# An antibody Fv against a bacterial ferric uptake regulator

The antibody covered a surface of the ferric uptake regulation protein, from a Gammaproteobacteria bacterium, formed by the N-terminal helix, an acidic patch at the end of the next helix, and neighboring loops. The heavy chain lay mainly along the first helix, while the light chain reached the acidic patch.

Target sequence: MIDLVYIAILKANRLRPTTVRLAVLSVMSDYEEGTHFTIEKIFDDLISSGVRKSVGSIYRTLKEFEDSGIVIRHQFDSIGTVYESNTGPDHDHTVCVVCGKIKEFYKPEFDSLRKEVVSESKGRLIKHTQTLYVMCEDCL

Starting Fv: VH: QVQLKESGPGLVAPSQSLSITCTVSGFSLTDYHVNWIRQPPGKGLEWLGMIFSNGDTFYNSALKSRLSITKDNSKSQVFLKMNSLQTDDTARYYCARSDSRGLGILLFDYWGQGTLVTVSA VL: DIQMTQTTSSLSASLGDRVTISCRASHDVRKYVNWYQQKPDGTLKLLIYYASKLQSGVPSRFSGSGSGTDYSLTISNLEQEDVATYFCQQDRRLPPTFGGGTKLEIK

Structure prediction before any mutation:
Amino acid sequence: MIDLVYIAILKANRLRPTTVRLAVLSVMSDYEEGTHFTIEKIFDDLISSGVRKSVGSIYRTLKEFEDSGIVIRHQFDSIGTVYESNTGPDHDHTVCVVCGKIKEFYKPEFDSLRKEVVSESKGRLIKHTQTLYVMCEDCL
Amino acid sequence: QVQLKESGPGLVAPSQSLSITCTVSGFSLTDYHVNWIRQPPGKGLEWLGMIFSNGDTFYNSALKSRLSITKDNSKSQVFLKMNSLQTDDTARYYCARSDSRGLGILLFDYWGQGTLVTVSA
Amino acid sequence: DIQMTQTTSSLSASLGDRVTISCRASHDVRKYVNWYQQKPDGTLKLLIYYASKLQSGVPSRFSGSGSGTDYSLTISNLEQEDVATYFCQQDRRLPPTFGGGTKLEIK
Repeated sequence: MIDLVYIAILKANRLRPTTVRLAVLSVMSDYEEGTHFTIEKIFDDLISSGVRKSVGSIYRTLKEFEDSGIVIRHQFDSIGTVYESNTGPDHDHTVCVVCGKIKEFYKPEFDSLRKEVVSESKGRLIKHTQTLYVMCEDCL
Repeated sequence: QVQLKESGPGLVAPSQSLSITCTVSGFSLTDYHVNWIRQPPGKGLEWLGMIFSNGDTFYNSALKSRLSITKDNSKSQVFLKMNSLQTDDTARYYCARSDSRGLGILLFDYWGQGTLVTVSA
Repeated sequence: DIQMTQTTSSLSASLGDRVTISCRASHDVRKYVNWYQQKPDGTLKLLIYYASKLQSGVPSRFSGSGSGTDYSLTISNLEQEDVATYFCQQDRRLPPTFGGGTKLEIK
């Protein structure tokens, strides 16, 4: 079943609504907010929903979604590559170097400083990432 | 500072056409989508349609045959045209911005003040 | 279409109170619910998105919660400037649809 909202999301992000793009978008849109997923997890979930696409096809789709801003790709030390849906304003992460615990945070002071830097460069902000590698309370 | 402002005719006769202009500032129409929403007096909000940053449109299917949304990126203006007006098209008409990136294409983060349109003989 | 229902159309409370405004969706909207404030002059402002995320510049006394079909907006420590009508909106499916609104007044 093709939901018109997924077609609209793809068109809004300048992507044609191909079968694989709709399938990936549908599966990841059903994840809970803040879910960080691997390519293996979304591949398994697509197979479970009856979608038969190669891992390579899924990887290319995630790359397209990253480039357009539909997903956010993270490369976390000690954990590796994970993705999450882009559902709103940016947030940052802490990652525990011992246990791998990921916590999201947002500080408006960082946002203001980043905007100031971009303004000074006269460029347009496309993407930012910030990760603080910590030893969490449980691992101290 | 992000701003949107609607400018419309105020009073329109039945069976005529409505034209409203949304003038935006503080952002580029090539980076954001613009939506039209209306509110009849004393009633709730109804989404009419949108124009994407790339110029494509989506309309509320109930009104699709009567609606046209266009824009001029260089003038920072979005235009709503609605044909065959009836008295129940009397409403405050708003334009609202939504983000061109991610899943929030129908999240209206900034709104115009709205312009009242009365359809009366 | 997904119908959004705010069963309370009008609510009176005192300054400093905590108030909760409810919104129910006809279908599971997976937390794709946004909340807007409409001031008496008709101006609209985004308060909460994705059920519980606070929009930049909105006071922290506003909060949202919910899942599935049931959602709520809470205003703690009510202030005079909070006199407004509050709308929920789903963006899970096209067309996006709004609740009927809850008008908040100070007694």

All structures here were predicted, and all binding changes were computed from them rather than measured. Numbering is sequential along each chain. Each mutant was made from the template, the best design up to that point.

## CDR-H3 and the surrounding loops

The first mutant changed heavy-chain glycine 102 to arginine and light-chain tyrosine 32 to phenylalanine. The glycine backbone had hydrogen-bonded to target Asn13, and the tyrosine had grazed target Ser29 and Thr87. Predicted affinity fell sharply, and the antibody could not be placed reliably. A long side chain may not have fitted where glycine approached the target, though the mutations were not separated.

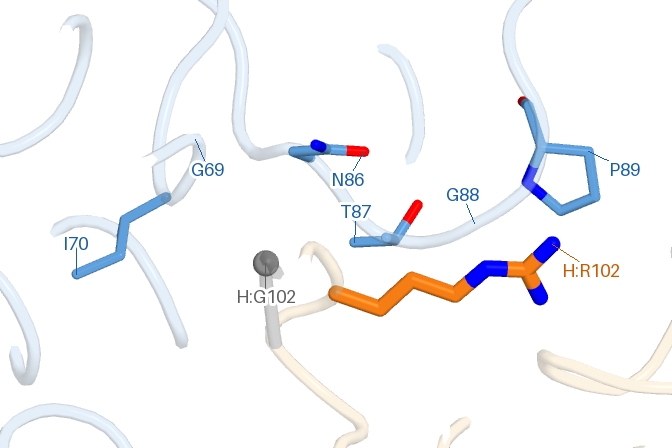
Heavy-chain glycine 102 to arginine, overlaid on the template's pose near target Ile70, Asn86 and Thr87, with the old side chain gray, the new one orange and target residues blue. Dashes in these pictures mark polar contacts in a single prediction; a bond that most other predictions lack is treated as absent in the text.

Next, heavy-chain leucine 103 went to serine and light-chain tyrosine 49 to phenylalanine. The leucine had rested on target Ile9 and shared a backbone hydrogen bond with Asn86, while the tyrosine lay against target Pro89. The pair was computed to be strongly unfavorable. No dependable complex emerged, but losing leucine's hydrophobic bulk seemed a likelier cause than losing a hydroxyl.

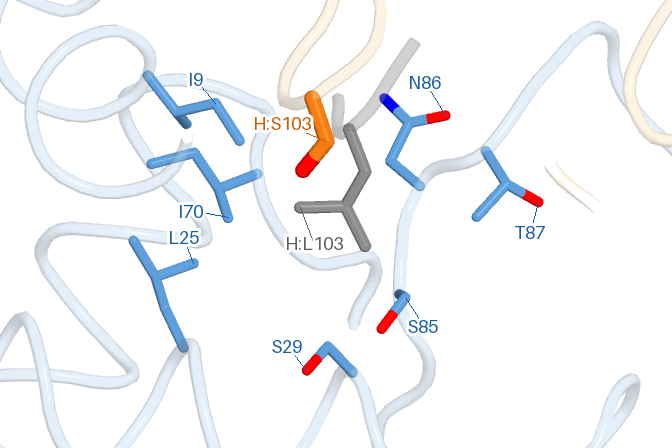
Heavy-chain leucine 103 to serine, among target Ile9, Leu25, Ile70 and Asn86.

Heavy-chain phenylalanine 52 to histidine was paired with heavy-chain serine 100 to isoleucine. The phenylalanine had covered target Ala8, Lys11 and Ala12; the serine had just reached Ala12 and Asn13. Computed binding went down steeply, leaving the pose uncertain. Either a polar ring on the alanine-rich helix face or crowding by isoleucine could have been responsible.

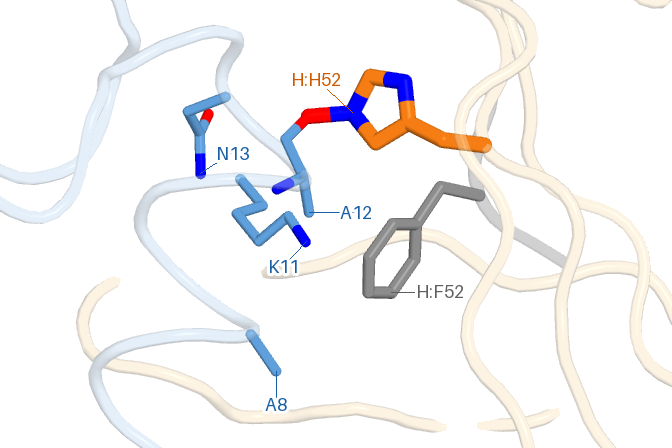
Heavy-chain phenylalanine 52 to histidine, beside target Ala8, Lys11 and Ala12.

Heavy-chain glycine 104, which had no consistent target contact, was changed to tyrosine. This was predicted to strengthen binding, and the mutant became the template. The ring settled against target Thr87, probably covering unused surface. Heavy-chain Asn54 also gained hydrogen bonds with target Ala12 and Arg14, although heavy-chain His33 and Leu103 eased away from target Ala12 and Ile9, respectively.

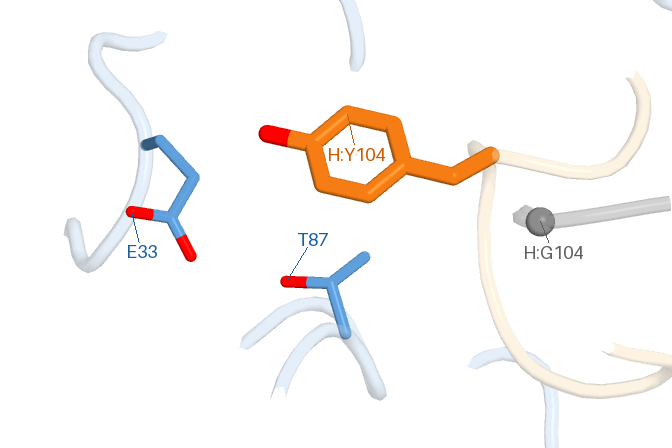
Heavy-chain glycine 104 to tyrosine, with target Glu33 and Thr87.

## The second CDR of each chain

Heavy-chain asparagine 54 was mutated to glutamate. It had hydrogen-bonded to the backbone of target Lys11 and Ala12 and, through its own backbone, to Arg14. Predicted affinity was about unchanged, so the template stayed. Glutamate lost those bonds but still leaned on Arg14. New hydrogen bonds from heavy-chain Thr30 and His33 may have offset the losses.

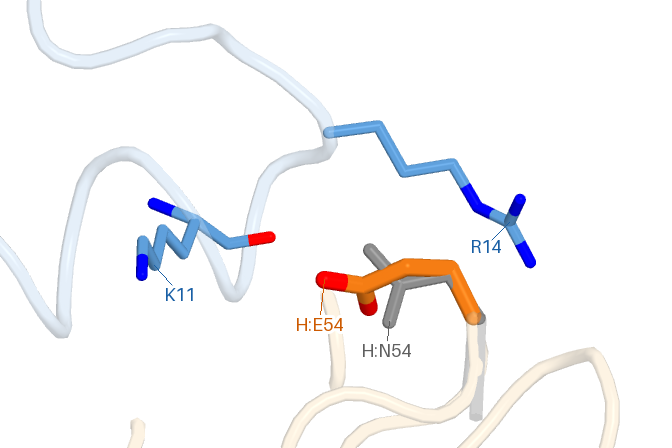
Heavy-chain asparagine 54 to glutamate near target Lys11 and Arg14, with the template overlaid on the mutant's pose.

Light-chain tyrosine 50, which lay against target Glu33 and hydrogen-bonded to its backbone, was changed to histidine. The predicted effect was neutral, and the mutation was not kept. The smaller ring only brushed Glu33, suggesting that this contact had contributed little.

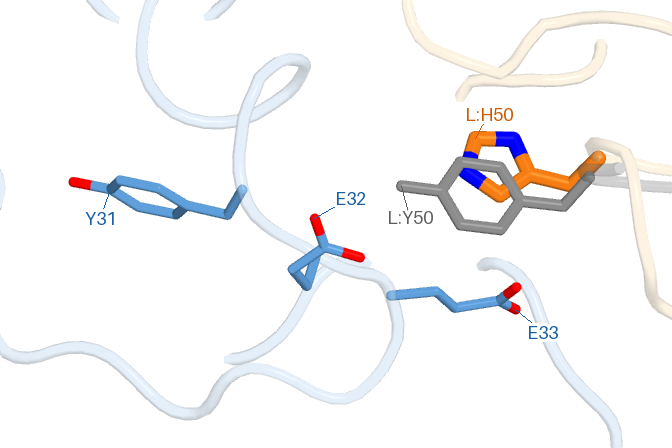
Light-chain tyrosine 50 to histidine, beside target Tyr31, Glu32 and Glu33.

Another mutant took heavy-chain histidine 33 to phenylalanine and heavy-chain phenylalanine 52 to methionine. The histidine had skimmed target Ala12, and Phe52 had spanned target Ala8, Lys11 and Ala12. The combination was predicted to weaken binding. The new phenylalanine met Ala12, but methionine lost it, and heavy-chain Asn54 let go of target Ala12 and Arg14. A flexible side chain may have covered the helix less well than the flat ring.

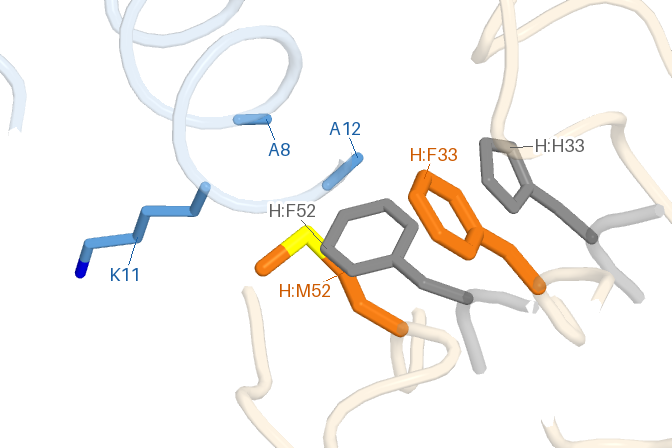
Heavy-chain phenylalanine 52 to methionine and histidine 33 to phenylalanine, against target Ala8, Lys11 and Ala12.

Heavy-chain threonine 57, whose backbone hydrogen-bonded to target Lys11, went to isoleucine. Computed binding went down. That bond disappeared, as did the contact between heavy-chain Asp56 and the same lysine. Threonine's side chain may therefore have acted indirectly, by holding the loop's shape.

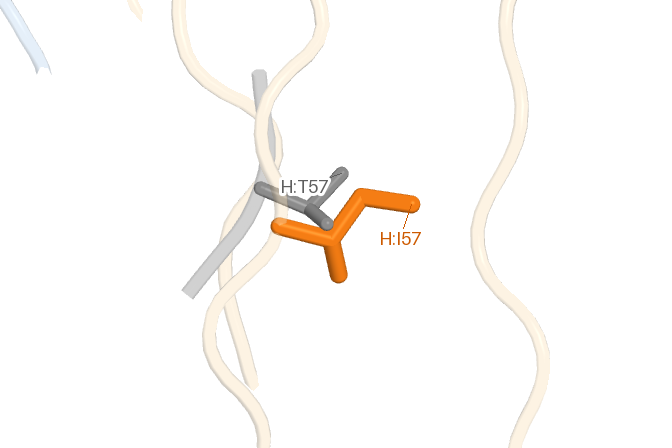
Heavy-chain threonine 57 to isoleucine, with no target residue near enough to draw.

## The light chain around target Asp30

Light-chain arginine 30 to valine came with light-chain arginine 92 to asparagine. Both arginines had formed salt bridges with target Asp30, and Arg92 had also hydrogen-bonded to target Tyr6. The predicted effect was strongly negative, with no trustworthy pose to inspect. Removing both positive charges plausibly spoiled the match to this acidic surface.

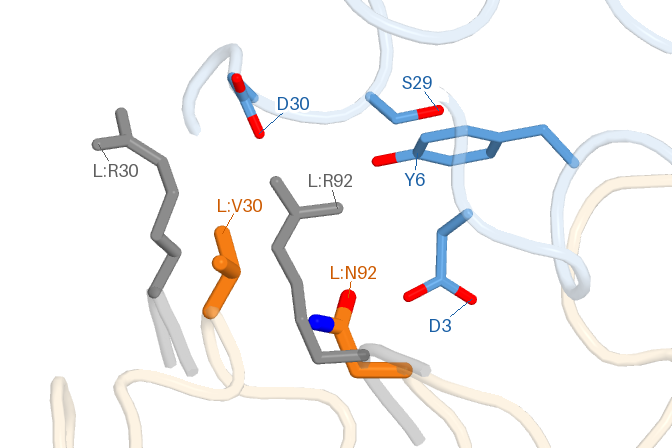
Light-chain arginine 92 to asparagine and arginine 30 to valine, near target Asp3, Tyr6, Ser29 and Asp30.

Light-chain arginine 30 was then changed alone to asparagine, replacing one partner of target Asp30. Computed binding held roughly level, and the template was retained. Asparagine hydrogen-bonded to target Asp30 and the Ser29 backbone, so a neutral polar group apparently sufficed. This pointed toward light-chain Arg92 in the preceding loss, although valine could not have made these substitute bonds.

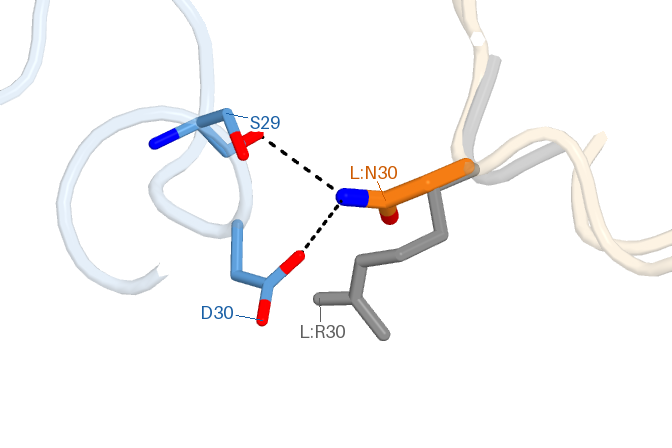
Light-chain arginine 30 to asparagine, with target Ser29 and Asp30.

Heavy-chain leucine 103 to asparagine was combined with light-chain arginine 92 to isoleucine. In this template the leucine touched target Ser29 and Ser85, while the arginine held target Tyr6 and Asp30. Predicted affinity fell a long way, and the binding geometry was unresolved. Making a hydrophobic position polar and a charged one hydrophobic could both have hurt, but neither was tested alone.

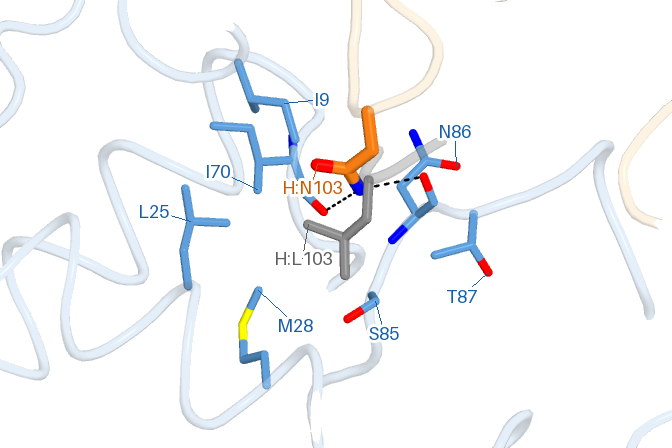
Heavy-chain leucine 103 to asparagine, among target Ile9, Leu25, Ile70 and Ser85.

## The target loops at Arg14 and Thr87

Heavy-chain serine 53 went to tryptophan and light-chain lysine 53 to valine. The serine had made no lasting contact, whereas the lysine had a salt bridge to target Glu33. The pair was computed to be favorable, and both mutations entered the template. The pose shifted: tryptophan lay against target Ala12 and Arg14 and hydrogen-bonded to the Lys11 and Ala12 backbone, taking over from heavy-chain Asn54. Valine met target Gly88 and Pro89. Added nonpolar contact probably outweighed the lost salt bridge, though each mutation's share was unknown.

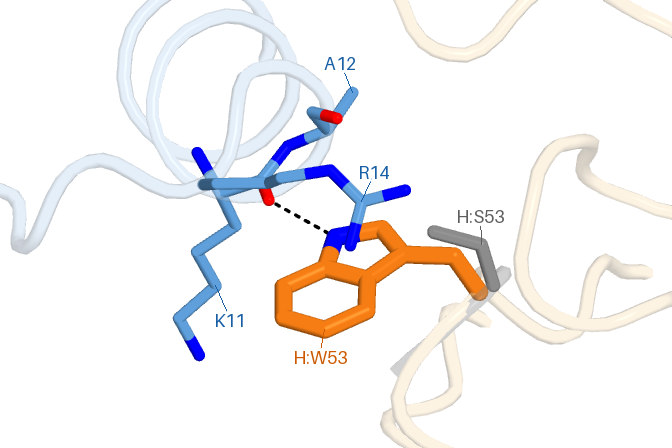
Heavy-chain serine 53 to tryptophan near target Lys11, Ala12 and Arg14, with the earlier template overlaid on the mutant's pose.

Heavy-chain threonine 30 to aspartate accompanied light-chain tyrosine 32 to tryptophan. The threonine backbone had bonded to target Arg14, and the tyrosine had scarcely reached target Thr87. Predicted affinity rose, making this the new template. Aspartate kept the backbone bond, tryptophan made fuller contact with Thr87, and heavy-chain Ser100 gained a backbone hydrogen bond with target Asn13. The larger ring, a negative charge near Arg14, or both may have helped.

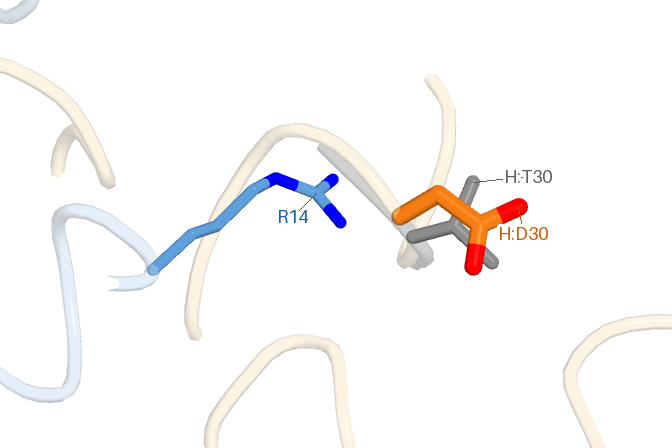
Heavy-chain threonine 30 to aspartate, beside target Arg14.

## The charged rim and aromatic contacts

Heavy-chain arginine 101 was changed to asparagine and light-chain arginine 93 to glutamate. The former had touched target Ser68 and bonded to the Asp67 backbone; the latter had paired with target Asp3. The predicted effect was negligible, and neither mutation was kept. Asparagine only grazed target Asn13 and Ser68, while glutamate rested on target Ile2. The contacts did not explain why these losses cost so little.

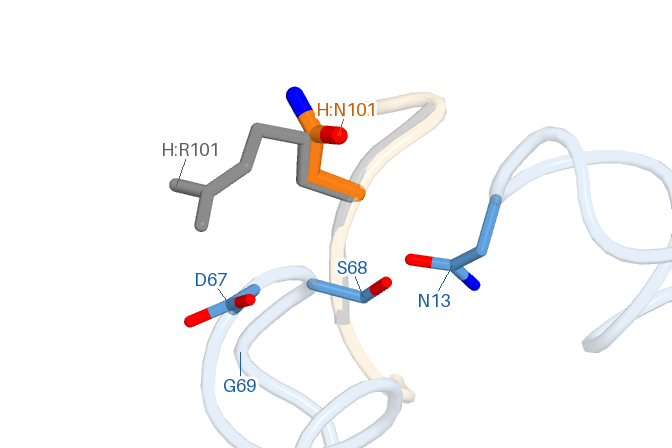
Heavy-chain arginine 101 to asparagine, with target Asn13, Asp67 and Ser68.

Heavy-chain tyrosine 104 went to phenylalanine and light-chain tyrosine 50 to aspartate. Both had contacted target Thr87 and Gly88, with Tyr104 hydrogen-bonding to the Gly88 backbone. The mutant was computed to be unfavorable. Phenylalanine stayed on Thr87 without that bond. Aspartate bonded to Gly88 instead but sat near target Glu33, and light-chain Trp32 traded target Thr87 for Ile9. Charge repulsion and the missing hydroxyl were both plausible costs.

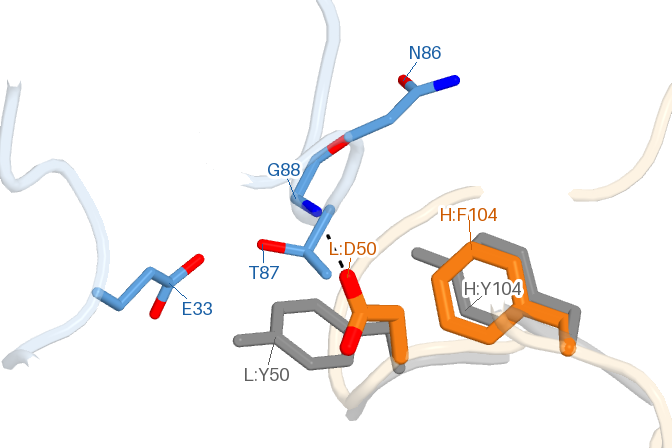
Light-chain tyrosine 50 to aspartate and heavy-chain tyrosine 104 to phenylalanine, near target Glu33, Thr87 and Gly88.

Heavy-chain phenylalanine 52 to tryptophan was tried with light-chain arginine 93 to phenylalanine. The old ring had covered target Ala8, Lys11 and Ala12, and the arginine had bridged to target Asp3. Computed binding went down. Tryptophan reached the same residues, but heavy-chain Trp53 and Asp56 lost their bonds to Lys11, and the new phenylalanine found no stable partner. Since replacing Arg93 had been tolerated in another pair, crowding of CDR-H2 seemed the likelier cause.

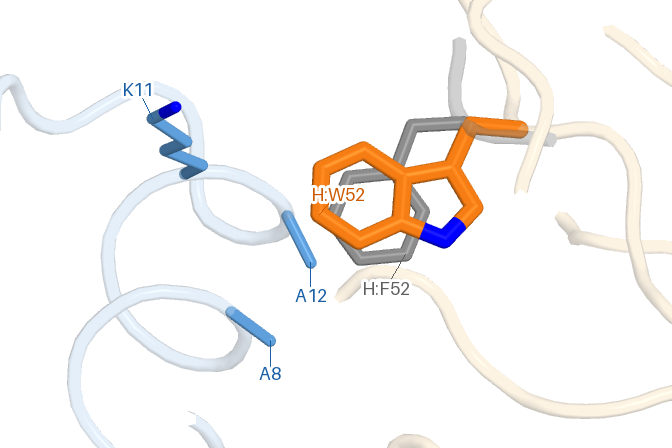
Heavy-chain phenylalanine 52 to tryptophan, against target Ala8, Lys11 and Ala12.

## The interface as a whole

The best design carried heavy-chain threonine 30 to aspartate, serine 53 to tryptophan and glycine 104 to tyrosine, with light-chain tyrosine 32 to tryptophan and lysine 53 to valine. Its predicted binding was far stronger than that of the starting Fv, and its interface was modelled with confidence.

Final Fv: VH: QVQLKESGPGLVAPSQSLSITCTVSGFSLDDYHVNWIRQPPGKGLEWLGMIFWNGDTFYNSALKSRLSITKDNSKSQVFLKMNSLQTDDTARYYCARSDSRGLYILLFDYWGQGTLVTVSA VL: DIQMTQTTSSLSASLGDRVTISCRASHDVRKWVNWYQQKPDGTLKLLIYYASVLQSGVPSRFSGSGSGTDYSLTISNLEQEDVATYFCQQDRRLPPTFGGGTKLEIK

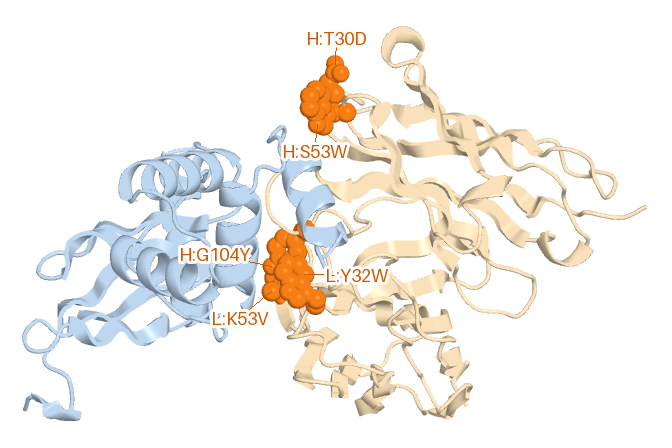
The whole final complex, with the target pale blue, the antibody pale orange and side chains that differ from the start as orange spheres.

The predictions favored hydrophobic cover over the target's helix face at Ala8, Ile9 and Ala12, supplied by heavy-chain Phe52, Phe58, Leu103 and Ile105. They also favored large aromatics beside it: heavy-chain Trp53 by target Arg14, and heavy-chain Tyr104 and light-chain Trp32 on target Thr87, with light-chain Val53 against target Pro89. Of the retained mutations, only Tyr104 was tested alone. On the polar side, they favored keeping light-chain Arg92 near target Tyr6 and Asp30, a hydrogen-bonding side chain at light-chain 30, and heavy-chain Thr57 in the loop facing target Lys11.

The changes to avoid, inferred from paired mutations, were replacing heavy-chain Phe52, adding bulk at heavy-chain 100 or 102, making heavy-chain 103 polar, and placing an acid at light-chain 50 near target Glu33.